# Editing a nanobody against a barstar family protein

The target is a barstar family protein from Erysipelothrix sp.

Target sequence: MSKFVYVLNGKVMKSKKQTHIYLKERFDFPDYYGHNLDALFDMLTGYNDSTKLNIVLIYTDDLIINQPEYGEQLIITLMEASLANDKIQLKISPQKSKSII

Starting nanobody, numbered sequentially rather than by an antibody scheme: QVQLQESGGGLVQTGGSLRLSCKASGRDINIWIMAWSRQAPGKQREFVASITWSSGNTYYSGSVKGRFTVSRDNAKETVYLQMNDLKPEDSAVYYCAALASDGDDEDSDYDLYWGRGTQVTVSS

Here is the predicted structure of the unmutated complex.
């Protein structure tokens, strides 16, 4: 089965601005991307390709340390998108995931 | 393995109330977030409500805010959805979901688990 694995590094996401610059670049979102969680949700729930997106968020301990409130909101947004779109799969790793390496 | 079992669905009249429960079971499970989703025939699945397991912070979709309340009992590993002022458009299969781990390592990954769903039907 084909797969796209998008590894998101929690160490990189140190502010709201840096988070969305990182996510836009990582997902190759178009220039109209709104750089907020509502925009992220819309992009992910609108994804409709034959290939599933496998999102693996690693170093989530660091994400939460860097952004205690926004980091949680990001994780909730990713979960909500996965609940609304069966093309979006989600795995969360406190540290570096063994399943990636 | 994490297993989720919903209960409490049924038939209720418009304006009525219903309480759903979802129990998580498995060995060495750690729950981060539990949530409710729903899907009506011919419609896309939609998020309903979620609760962060340790903090108890809750999140609701706009369509249910003010009418539904999510809560949890950490000791029973159970999430609840109290649904008040029910409307025909709330009719759907309600699914429990959990972001959880089932490894005995503190570095274990969290995956998204789904229940089988429970039917809620609101008659006019």
């Amino acid at each position: 089965m084909s797969k796209f694995v998008y590894v998101l590094n929690g160490k990189v996401m140190k502010s709201k601005k840096q988070t969305h610059i990182y996510l836009k670049e990582r997902f190759d979102f178009p220039d109209y991307y709104g750089h907020n969680l509502d925009a992220l949700f819309d992009m992910l729930t609108g994804y409709n390709d034959s290939t599933k997106l496998n999102i693996v968020l690693i170093y989530t301990d660091d994400l939460i340390i860097n952004q205690p409130e926004y980091g949680e909101q990001l994780i909730i947004t990713l979960m909500e998108a996965s609940l609304a779109n069966d093309k979006i799969q989600l795995k969360i790793s406190p540290q570096k995931s063994k399943s990636i390496i | 393995q994490v297993q989720l079992q919903e209960s409490g669905g049924g038939l209720v009249q418009t304006g009525g109330s219903l309480r759903l429960s979802c129990k998580a079971s498995g060995r060495d499970i750690n729950i981060w977030i539990m949530a409710w989703s729903r899907q009506a025939p011919g419609k896309q699945r939609e998020f309903v409500a979620s609760i962060t397991w340790s903090s108890g912070n809750t999140y609701y979709s706009g369509s249910v805010k003010g009418r539904f309340t999510v809560s949890r009992d950490n000791a029973k590993e159970t999430v609840y959805l109290q649904m008040n002022d029910l409307k025909p458009e709330d009719s759907a299969v309600y699914y429990c979901a959990a972001l959880a781990s089932d490894g005995d390592d503190e570095d274990s990954d969290y995956d998204l688990y789904w229940g089988r769903g429970t039917q809620v039907t609101v008659s006019s």

Every structure and outcome here is predicted, and nothing is measured.

## Step 1: I33F, A98S, L112F

The binder's Ile33 and Leu112 rest against target Met79, which Ala98 only grazes. Leu112 also meets target Leu83. What do these edits do to affinity?

Result: They reduce predicted affinity, so the starting design remains the reference, the best so far.

Phe33 adds target Ile75 and Ile76, Phe112 adds Ser82 and Leu90, and Ser98 makes no lasting contact. Binder Leu99 loses Met79, so the rings may crowd this patch.

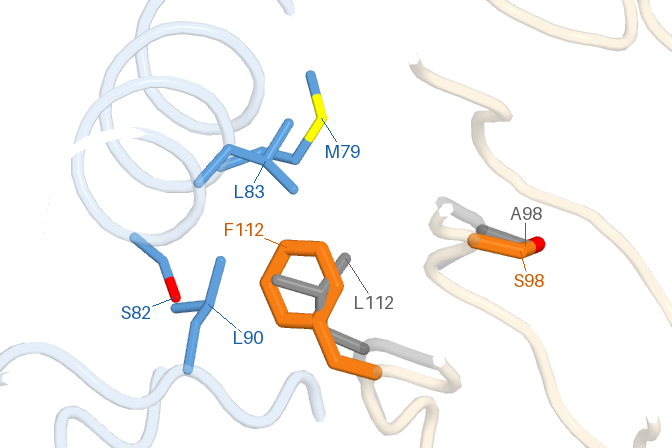
L112F and A98S near target Met79, Ser82, Leu83 and Leu90, with old side chains gray, new ones orange and target residues blue. Each close-up shows one of several predicted models, with close polar atoms joined by dashes; the discussion ignores those that don't recur across predictions.

## Step 2: S55P, D109R, Y110R

Binder Ser55 has no stable partner. In CDR3, Asp109 touches target Lys91 and hydrogen-bonds to Ser93, while Tyr110 pairs backbones with target Ile92 and touches Pro94. Do the edits favour binding or disfavour it?

Result: They strongly disfavour it in the prediction.

Pro55 stays unengaged, and Arg110 keeps the backbone bond but loses Pro94. Arg109 puts a positive charge beside Lys91, a likely source of repulsion.

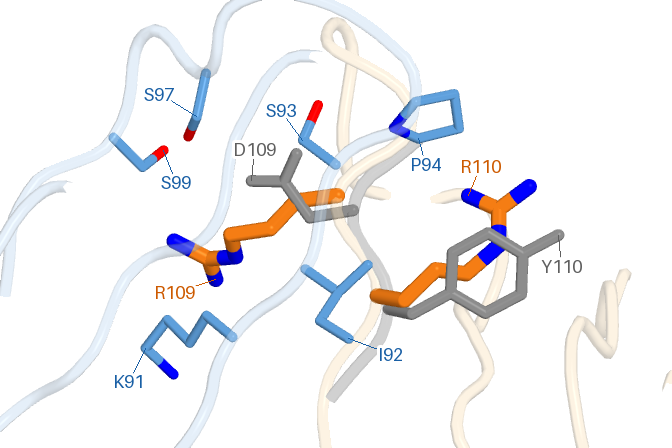
D109R and Y110R beside target Lys91, Ile92, Ser93 and Pro94.

## Step 3: N57M, S108N, D111W

Binder Asn57 and Ser108 brush target Glu72 and Pro94, respectively, and Asp111 forms a salt bridge with target Lys91. Would these edits make binding worse or better?

Result: Better, as modelled. This becomes the reference.

Trp111 lies against Lys91, Met57 has no stable contact, and Asn108 still brushes Pro94. A ring along lysine's hydrocarbon stem may repay the lost bridge, though no edit is tested alone.

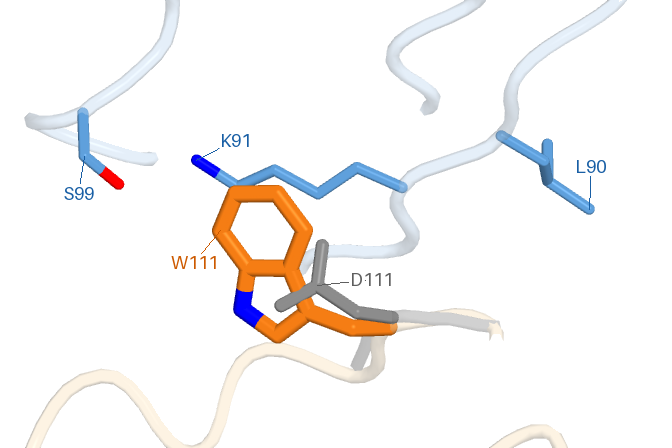
D111W with target Leu90, Lys91 and Ser99.

## Step 4: L99Y, D107I, Y110H, L112F

Binder Leu99 spans target Met79 and Ile92, and Leu112 spans Met79 and Leu83. Binder Tyr110 pairs with Ile92, while Asp107 skims target Pro94 and Lys98. What happens to binding?

Result: Predicted binding is severely impaired.

The binder cannot be placed reliably, so its new contacts are unknown. Crowding by larger rings around Met79 is only a guess.

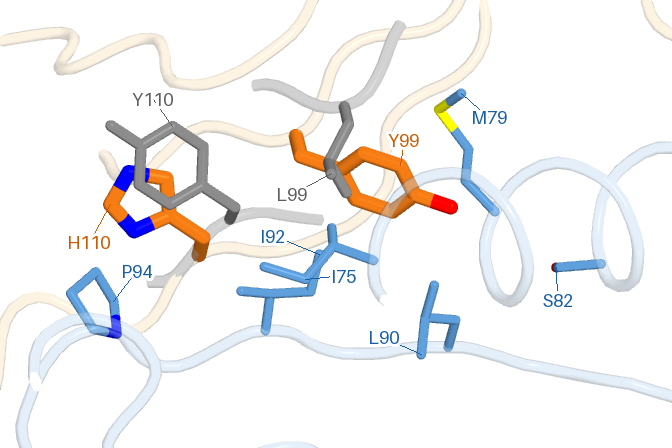
L99Y and Y110H with target Met79, Leu90, Ile92 and Pro94.

## Step 5: T52V, S55H, Y110Q

In CDR2, Thr52 touches target Ile76 and Ser55 grazes Glu72. Binder Tyr110 lies along target Ile92. With these edits, would binding get stronger?

Result: No, it is predicted to weaken greatly.

Val52 meets Glu72 instead of Ile76, His55 hydrogen-bonds to Glu72, and Gln110 keeps the backbone pairing. Binder Trp32 loses its hydrogen bond to Glu72. Removing the tyrosine or setting a nonpolar valine beside an acid may contribute.

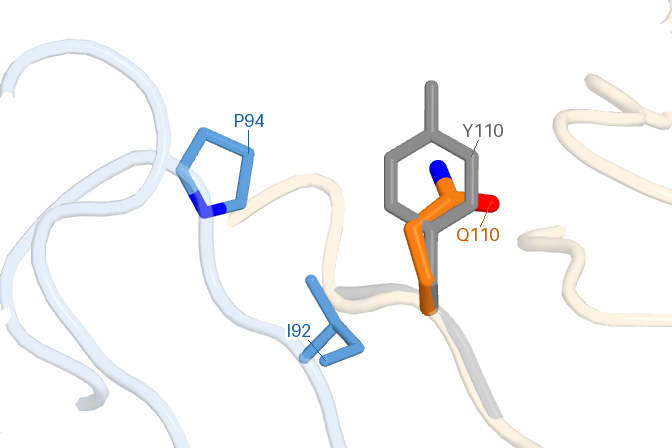
Y110Q beside target Ile92 and Pro94.

## Step 6: A35F, Y59E, N108F

Binder Ala35 just reaches target Met79 and Leu83, Tyr59 leans on target Ile76, and Asn108 skims target Pro94. What do the edits do to affinity?

Result: They sharply reduce predicted affinity.

No dependable binding arrangement emerges. Phenylalanine may not fit at position 35, and Glu59 could bring a negative charge toward the acidic residues of the target's helix, but both ideas are speculative.

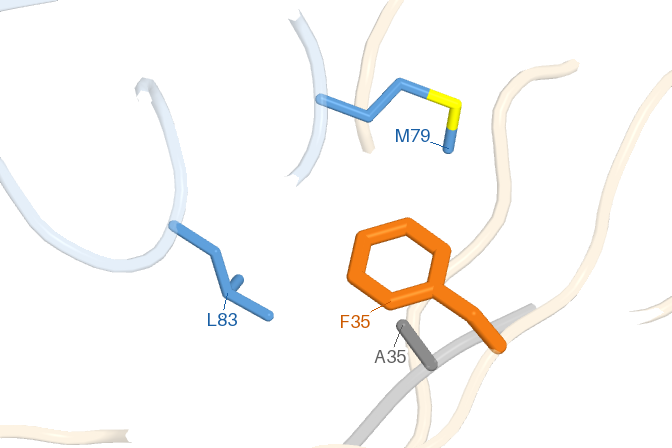
A35F with target Met79 and Leu83.

## Step 7: S50K, T52K, Y110F

Binder Ser50 lightly touches target Ile76 and Glu80, Thr52 rests on Ile76, and Tyr110 pairs with target Ile92. Is binding favoured or disfavoured?

Result: Heavily disfavoured, by prediction.

Lys50 and Lys52 form salt bridges with target Glu80 and Glu72, and Phe110 keeps the pairing. However, binder Ile33 loses Ile76, and Trp32 loses target Thr60 and its bond to Glu72. Accommodating long, charged side chains may cost more than the bridges return.

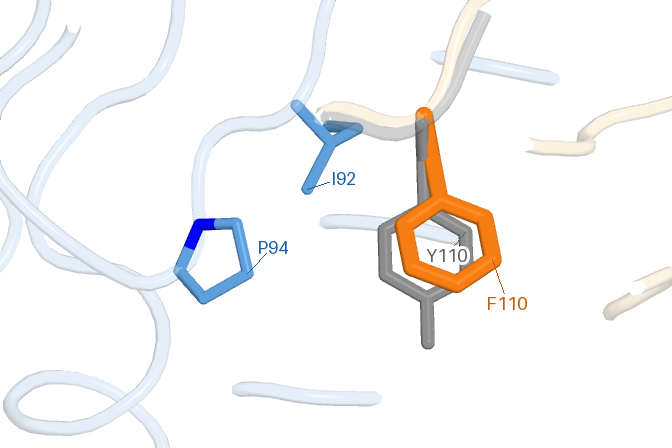
Y110F next to target Ile92 and Pro94.

## Step 8: I33V, M57N, L112I

Binder Ile33 covers target Ile76 and Met79, Met57 lacks a steady partner, and Leu112 sits on target Met79 and Leu83. Would the edited nanobody bind worse or better?

Result: Better, as computed. These edits join the reference.

Val33 keeps the same partners, the restored Asn57 hydrogen-bonds to target Glu72, and Ile112 trades Leu83 for target Leu90. Compact hydrophobic residues and a polar partner for the acid plausibly suit this surface.

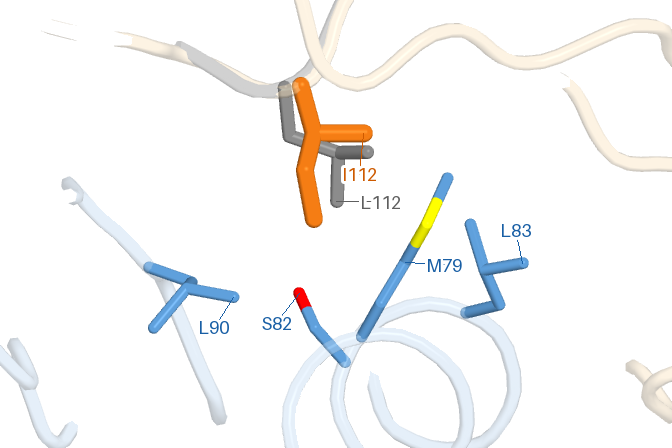
L112I among target Met79, Ser82, Leu83 and Leu90.

## Step 9: N57Y, A97V, L99A

Binder Asn57 bonds to target Glu72, Ala97 grazes target Met79 and Leu83, and Leu99 bridges target Met79 and Ile92. How does binding respond?

Result: Modelled binding is badly impaired.

Val97 gains packing against Leu83, but Tyr57 loses the hydrogen bond and Ala99 holds neither of leucine's partners. Shortening that side chain probably leaves a gap between the target's helix and strand.

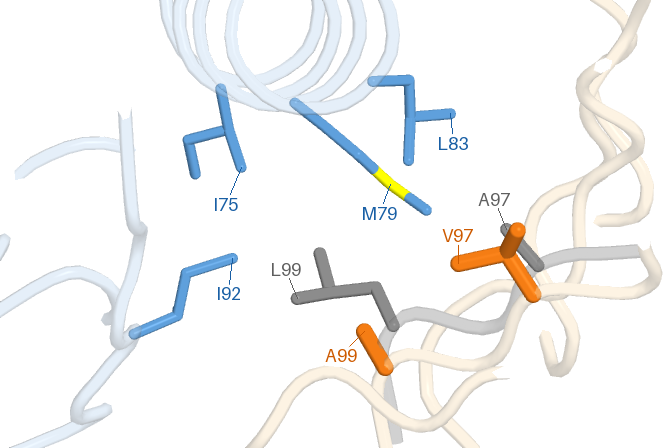
L99A and A97V with target Ile75, Met79, Leu83 and Ile92.

## Step 10: W32Y, A97N, D107N, W111Y

Binder Trp32 touches target Thr60, Ile75 and Ile92, and Ala97 skims target Met79 and Leu83. Binder Asp107 bonds to the backbone of target Lys98, while Trp111 lies on target Lys91. Would these edits strengthen binding?

Result: Yes, it is predicted to strengthen. This is the new reference.

Tyr32 keeps only Ile75, Asn97 settles against Leu83, and Asn107 and Tyr111 preserve their predecessors' contacts. Binder Ser55 gains a hydrogen bond to target Glu72. Smaller rings may ease the fit, but the credit cannot be divided.

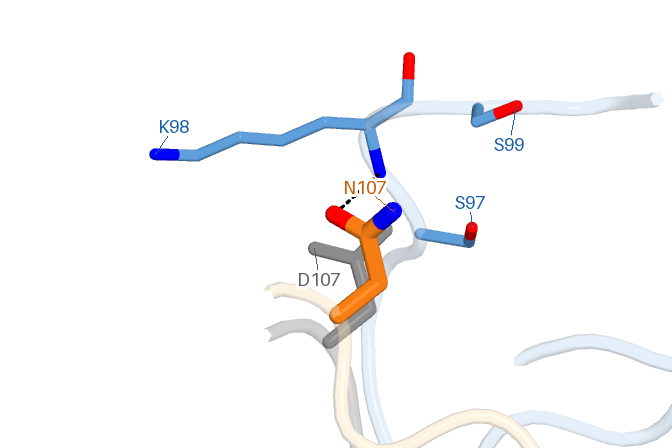
D107N beside target Ser97, Lys98 and Ser99.

## Step 11: Y32M, Y59R, A98D, Y110D

Binder Tyr32 touches target Ile75, Tyr59 engages target Glu72 and Ile76, Ala98 grazes target Met79, and Tyr110 holds target Ile92 and Pro94. Do the edits favour binding?

Result: They strongly disfavour predicted binding.

The binder shifts. Met32 adds Ile92, Arg59 forms a salt bridge with target Glu80, and Asp98 sits near nonpolar Met79. Asp110 loses the backbone pairing with Ile92, which probably loosens CDR3 from the strand.

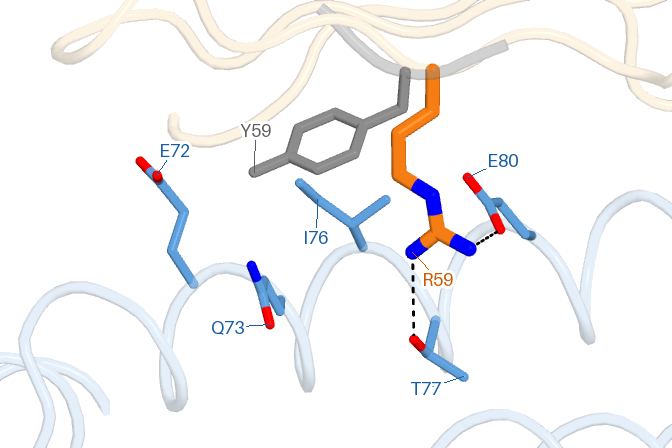
Y59R with target Glu72, Ile76, Thr77 and Glu80.

## Step 12: Y32F, L99I, D109A, Y111M

Binder Tyr32 meets target Ile75, and Leu99 meets target Met79 and Ile92. Binder Tyr111 rests on target Lys91, which Asp109 holds by a salt bridge while hydrogen-bonding to target Ser93 and Ser97. Would binding be worse or better?

Result: Worse, in the model.

Phe32, Ile99 and Met111 retain their packing partners, but Ala109 gives up the polar network. That is a likely cost, although binder Arg45 and Asn107 also lose contacts.

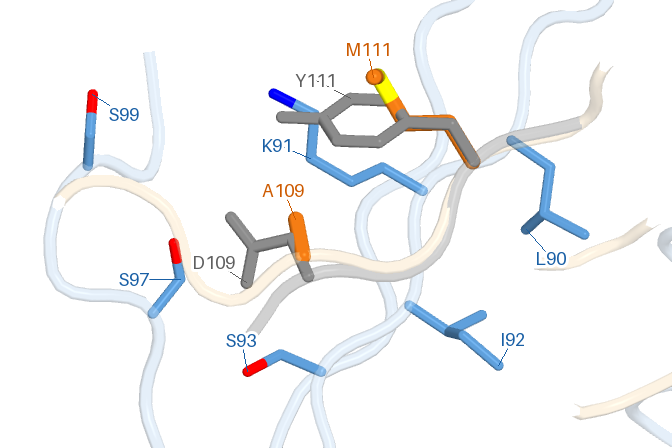
D109A and Y111M near target Lys91, Ser93 and Ser97.

## Step 13: T52S, D109W, Y110M

Binder Thr52 touches target Glu72 and Ile76, Asp109 links target Lys91, Ser93 and Ser97, and Tyr110 covers target Ile92 and Pro94. What do these edits do to binding?

Result: They leave predicted binding about unchanged, and the reference stands.

Ser52 hydrogen-bonds to Glu72, and Met110 keeps the backbone pairing. Trp109 spreads along the strand and reaches target Val56 and Ile58, so broad packing may offset the lost polar bonds.

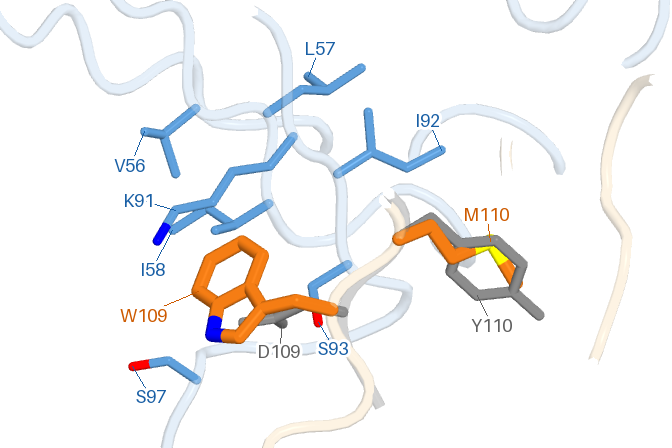
D109W and Y110M with target Val56, Ile58, Lys91 and Ile92.

## Step 14: S50D, L99T, Y111Q

Binder Ser50 skims target Ile76, Leu99 spans target Met79 and Ile92, and Tyr111 leans on target Lys91. If the binder carried these edits, would it hold more tightly?

Result: No, its computed binding is far weaker.

The binder docks differently, with Asp50 bridging to target Arg26, Thr99 against target Val7, and Gln111 unengaged. Polar replacements probably make the original hydrophobic site less attractive.

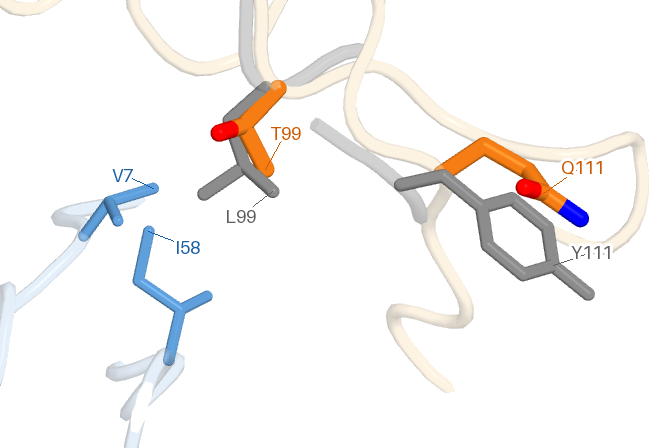
L99T and Y111Q near target Val7 and Ile58, with the old binder overlaid on the new pose.

## Step 15: A35V, S55F, Y59W, D109S

Binder Ala35 grazes target Met79 and Leu83, Ser55 and Tyr59 hydrogen-bond to target Glu72, and Asp109 bridges to target Lys91. What happens to affinity?

Result: Predicted affinity falls steeply.

Val35 packs more closely, and Phe55 touches target Pro68 and Glu72, but Trp59 disengages. Ser109 bonds to target Ser93 but cannot form the salt bridge, and binder Arg45 loses its backbone partners. Extra packing seems a poor exchange for these polar bonds.

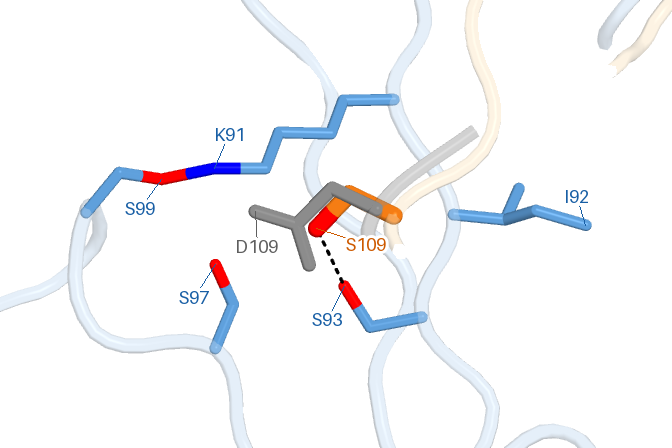
D109S beside target Lys91, Ser93 and Ser97.

## Step 16: S50K, S55I, A98F

Binder Ser50 and Ala98 brush target Ile76 and Met79, respectively, while Ser55 bonds to target Glu72. Do the edits favour or disfavour binding?

Result: They are predicted to disfavour it greatly.

Lys50 again bridges to target Glu80, Ile55 loses Glu72, and Phe98 adds no packing. Binder Val33 loses Ile76, and Arg45 loses contacts too. As in step 7, lysine may disturb the fit against the helix.

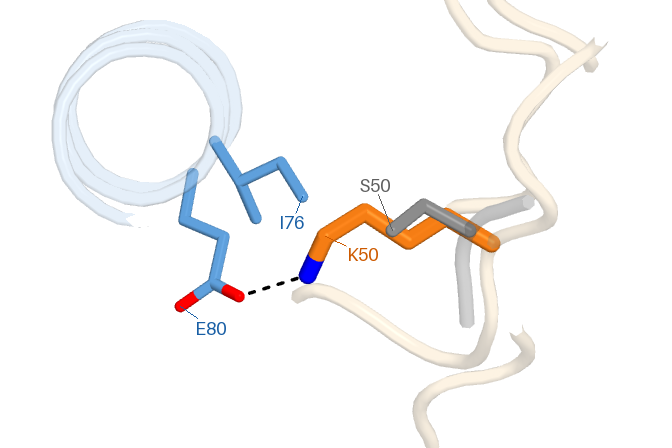
S50K with target Ile76 and Glu80.

## Step 17: D109N, Y110L, I112S

Binder Asp109 engages target Lys91, Ser93 and Ser97, Tyr110 lies on target Ile92 and Pro94, and Ile112 contacts target Met79 and Leu90. Would this make a worse binder or a better one?

Result: A much worse one, by prediction.

Asn109 keeps Ser93 but loses the salt bridge, Leu110 loses Pro94, and Ser112 scarcely reaches Leu90. Losing charge pairing and hydrophobic cover together probably explains the drop.

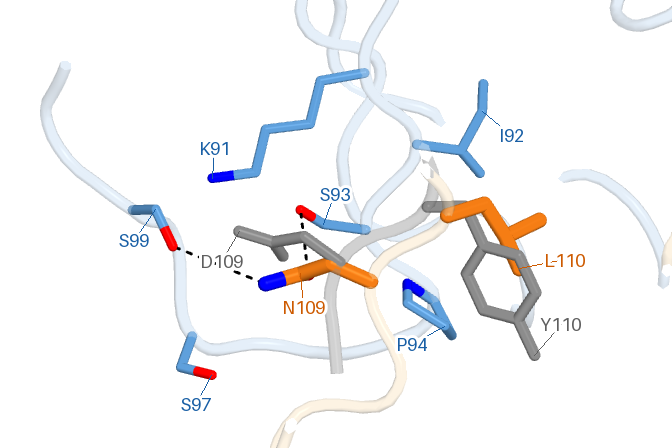
D109N and Y110L along target Lys91, Ile92, Ser93 and Pro94.

## What this target wants

The best design comes from step 10 and is predicted to bind far better than the start. It carries W32Y, I33V, A97N, D107N, S108N, D111Y and L112I.

Final sequence: QVQLQESGGGLVQTGGSLRLSCKASGRDINIYVMAWSRQAPGKQREFVASITWSSGNTYYSGSVKGRFTVSRDNAKETVYLQMNDLKPEDSAVYYCNALASDGDDENNDYYIYWGRGTQVTVSS

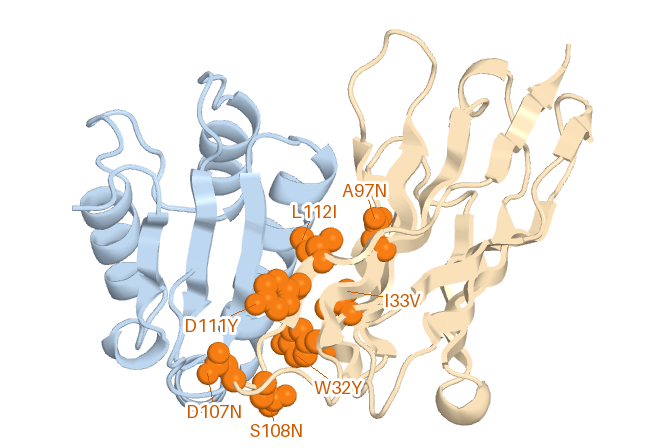
The final complex, with the target pale blue, the binder pale orange and side chains that differ from the start as orange spheres.

The predictions favour compact hydrophobic side chains at the centre: binder Val33, Leu99 and Ile112 surround target Met79 and reach Ile76, Ile92 and Leu90. Binder Tyr32 covers target Ile75. From the framework, Trp114 meets target Leu83, Phe47 meets Glu80, and Arg45 bonds to the backbone of target Ser82 and Leu83.

Around that core, they favour hydrogen-bond donors at binder positions 55, 57 and 59 for target Glu72. In CDR3, they favour Tyr110 pairing backbones with target Ile92, an aromatic residue at 111 against target Lys91, and Asn107 at target Lys98. Aspartate suits position 109, although Trp109 with Met110 and Ser52 does about as well.

Designs fare worse with a positive charge beside target Lys91, lysine at binder position 50, or small, polar or aromatic replacements at 99 and 112. Because edits always come in groups, these preferences are inferences. Added salt bridges and bulk generally do not pay in these predictions when existing contacts are lost along the way.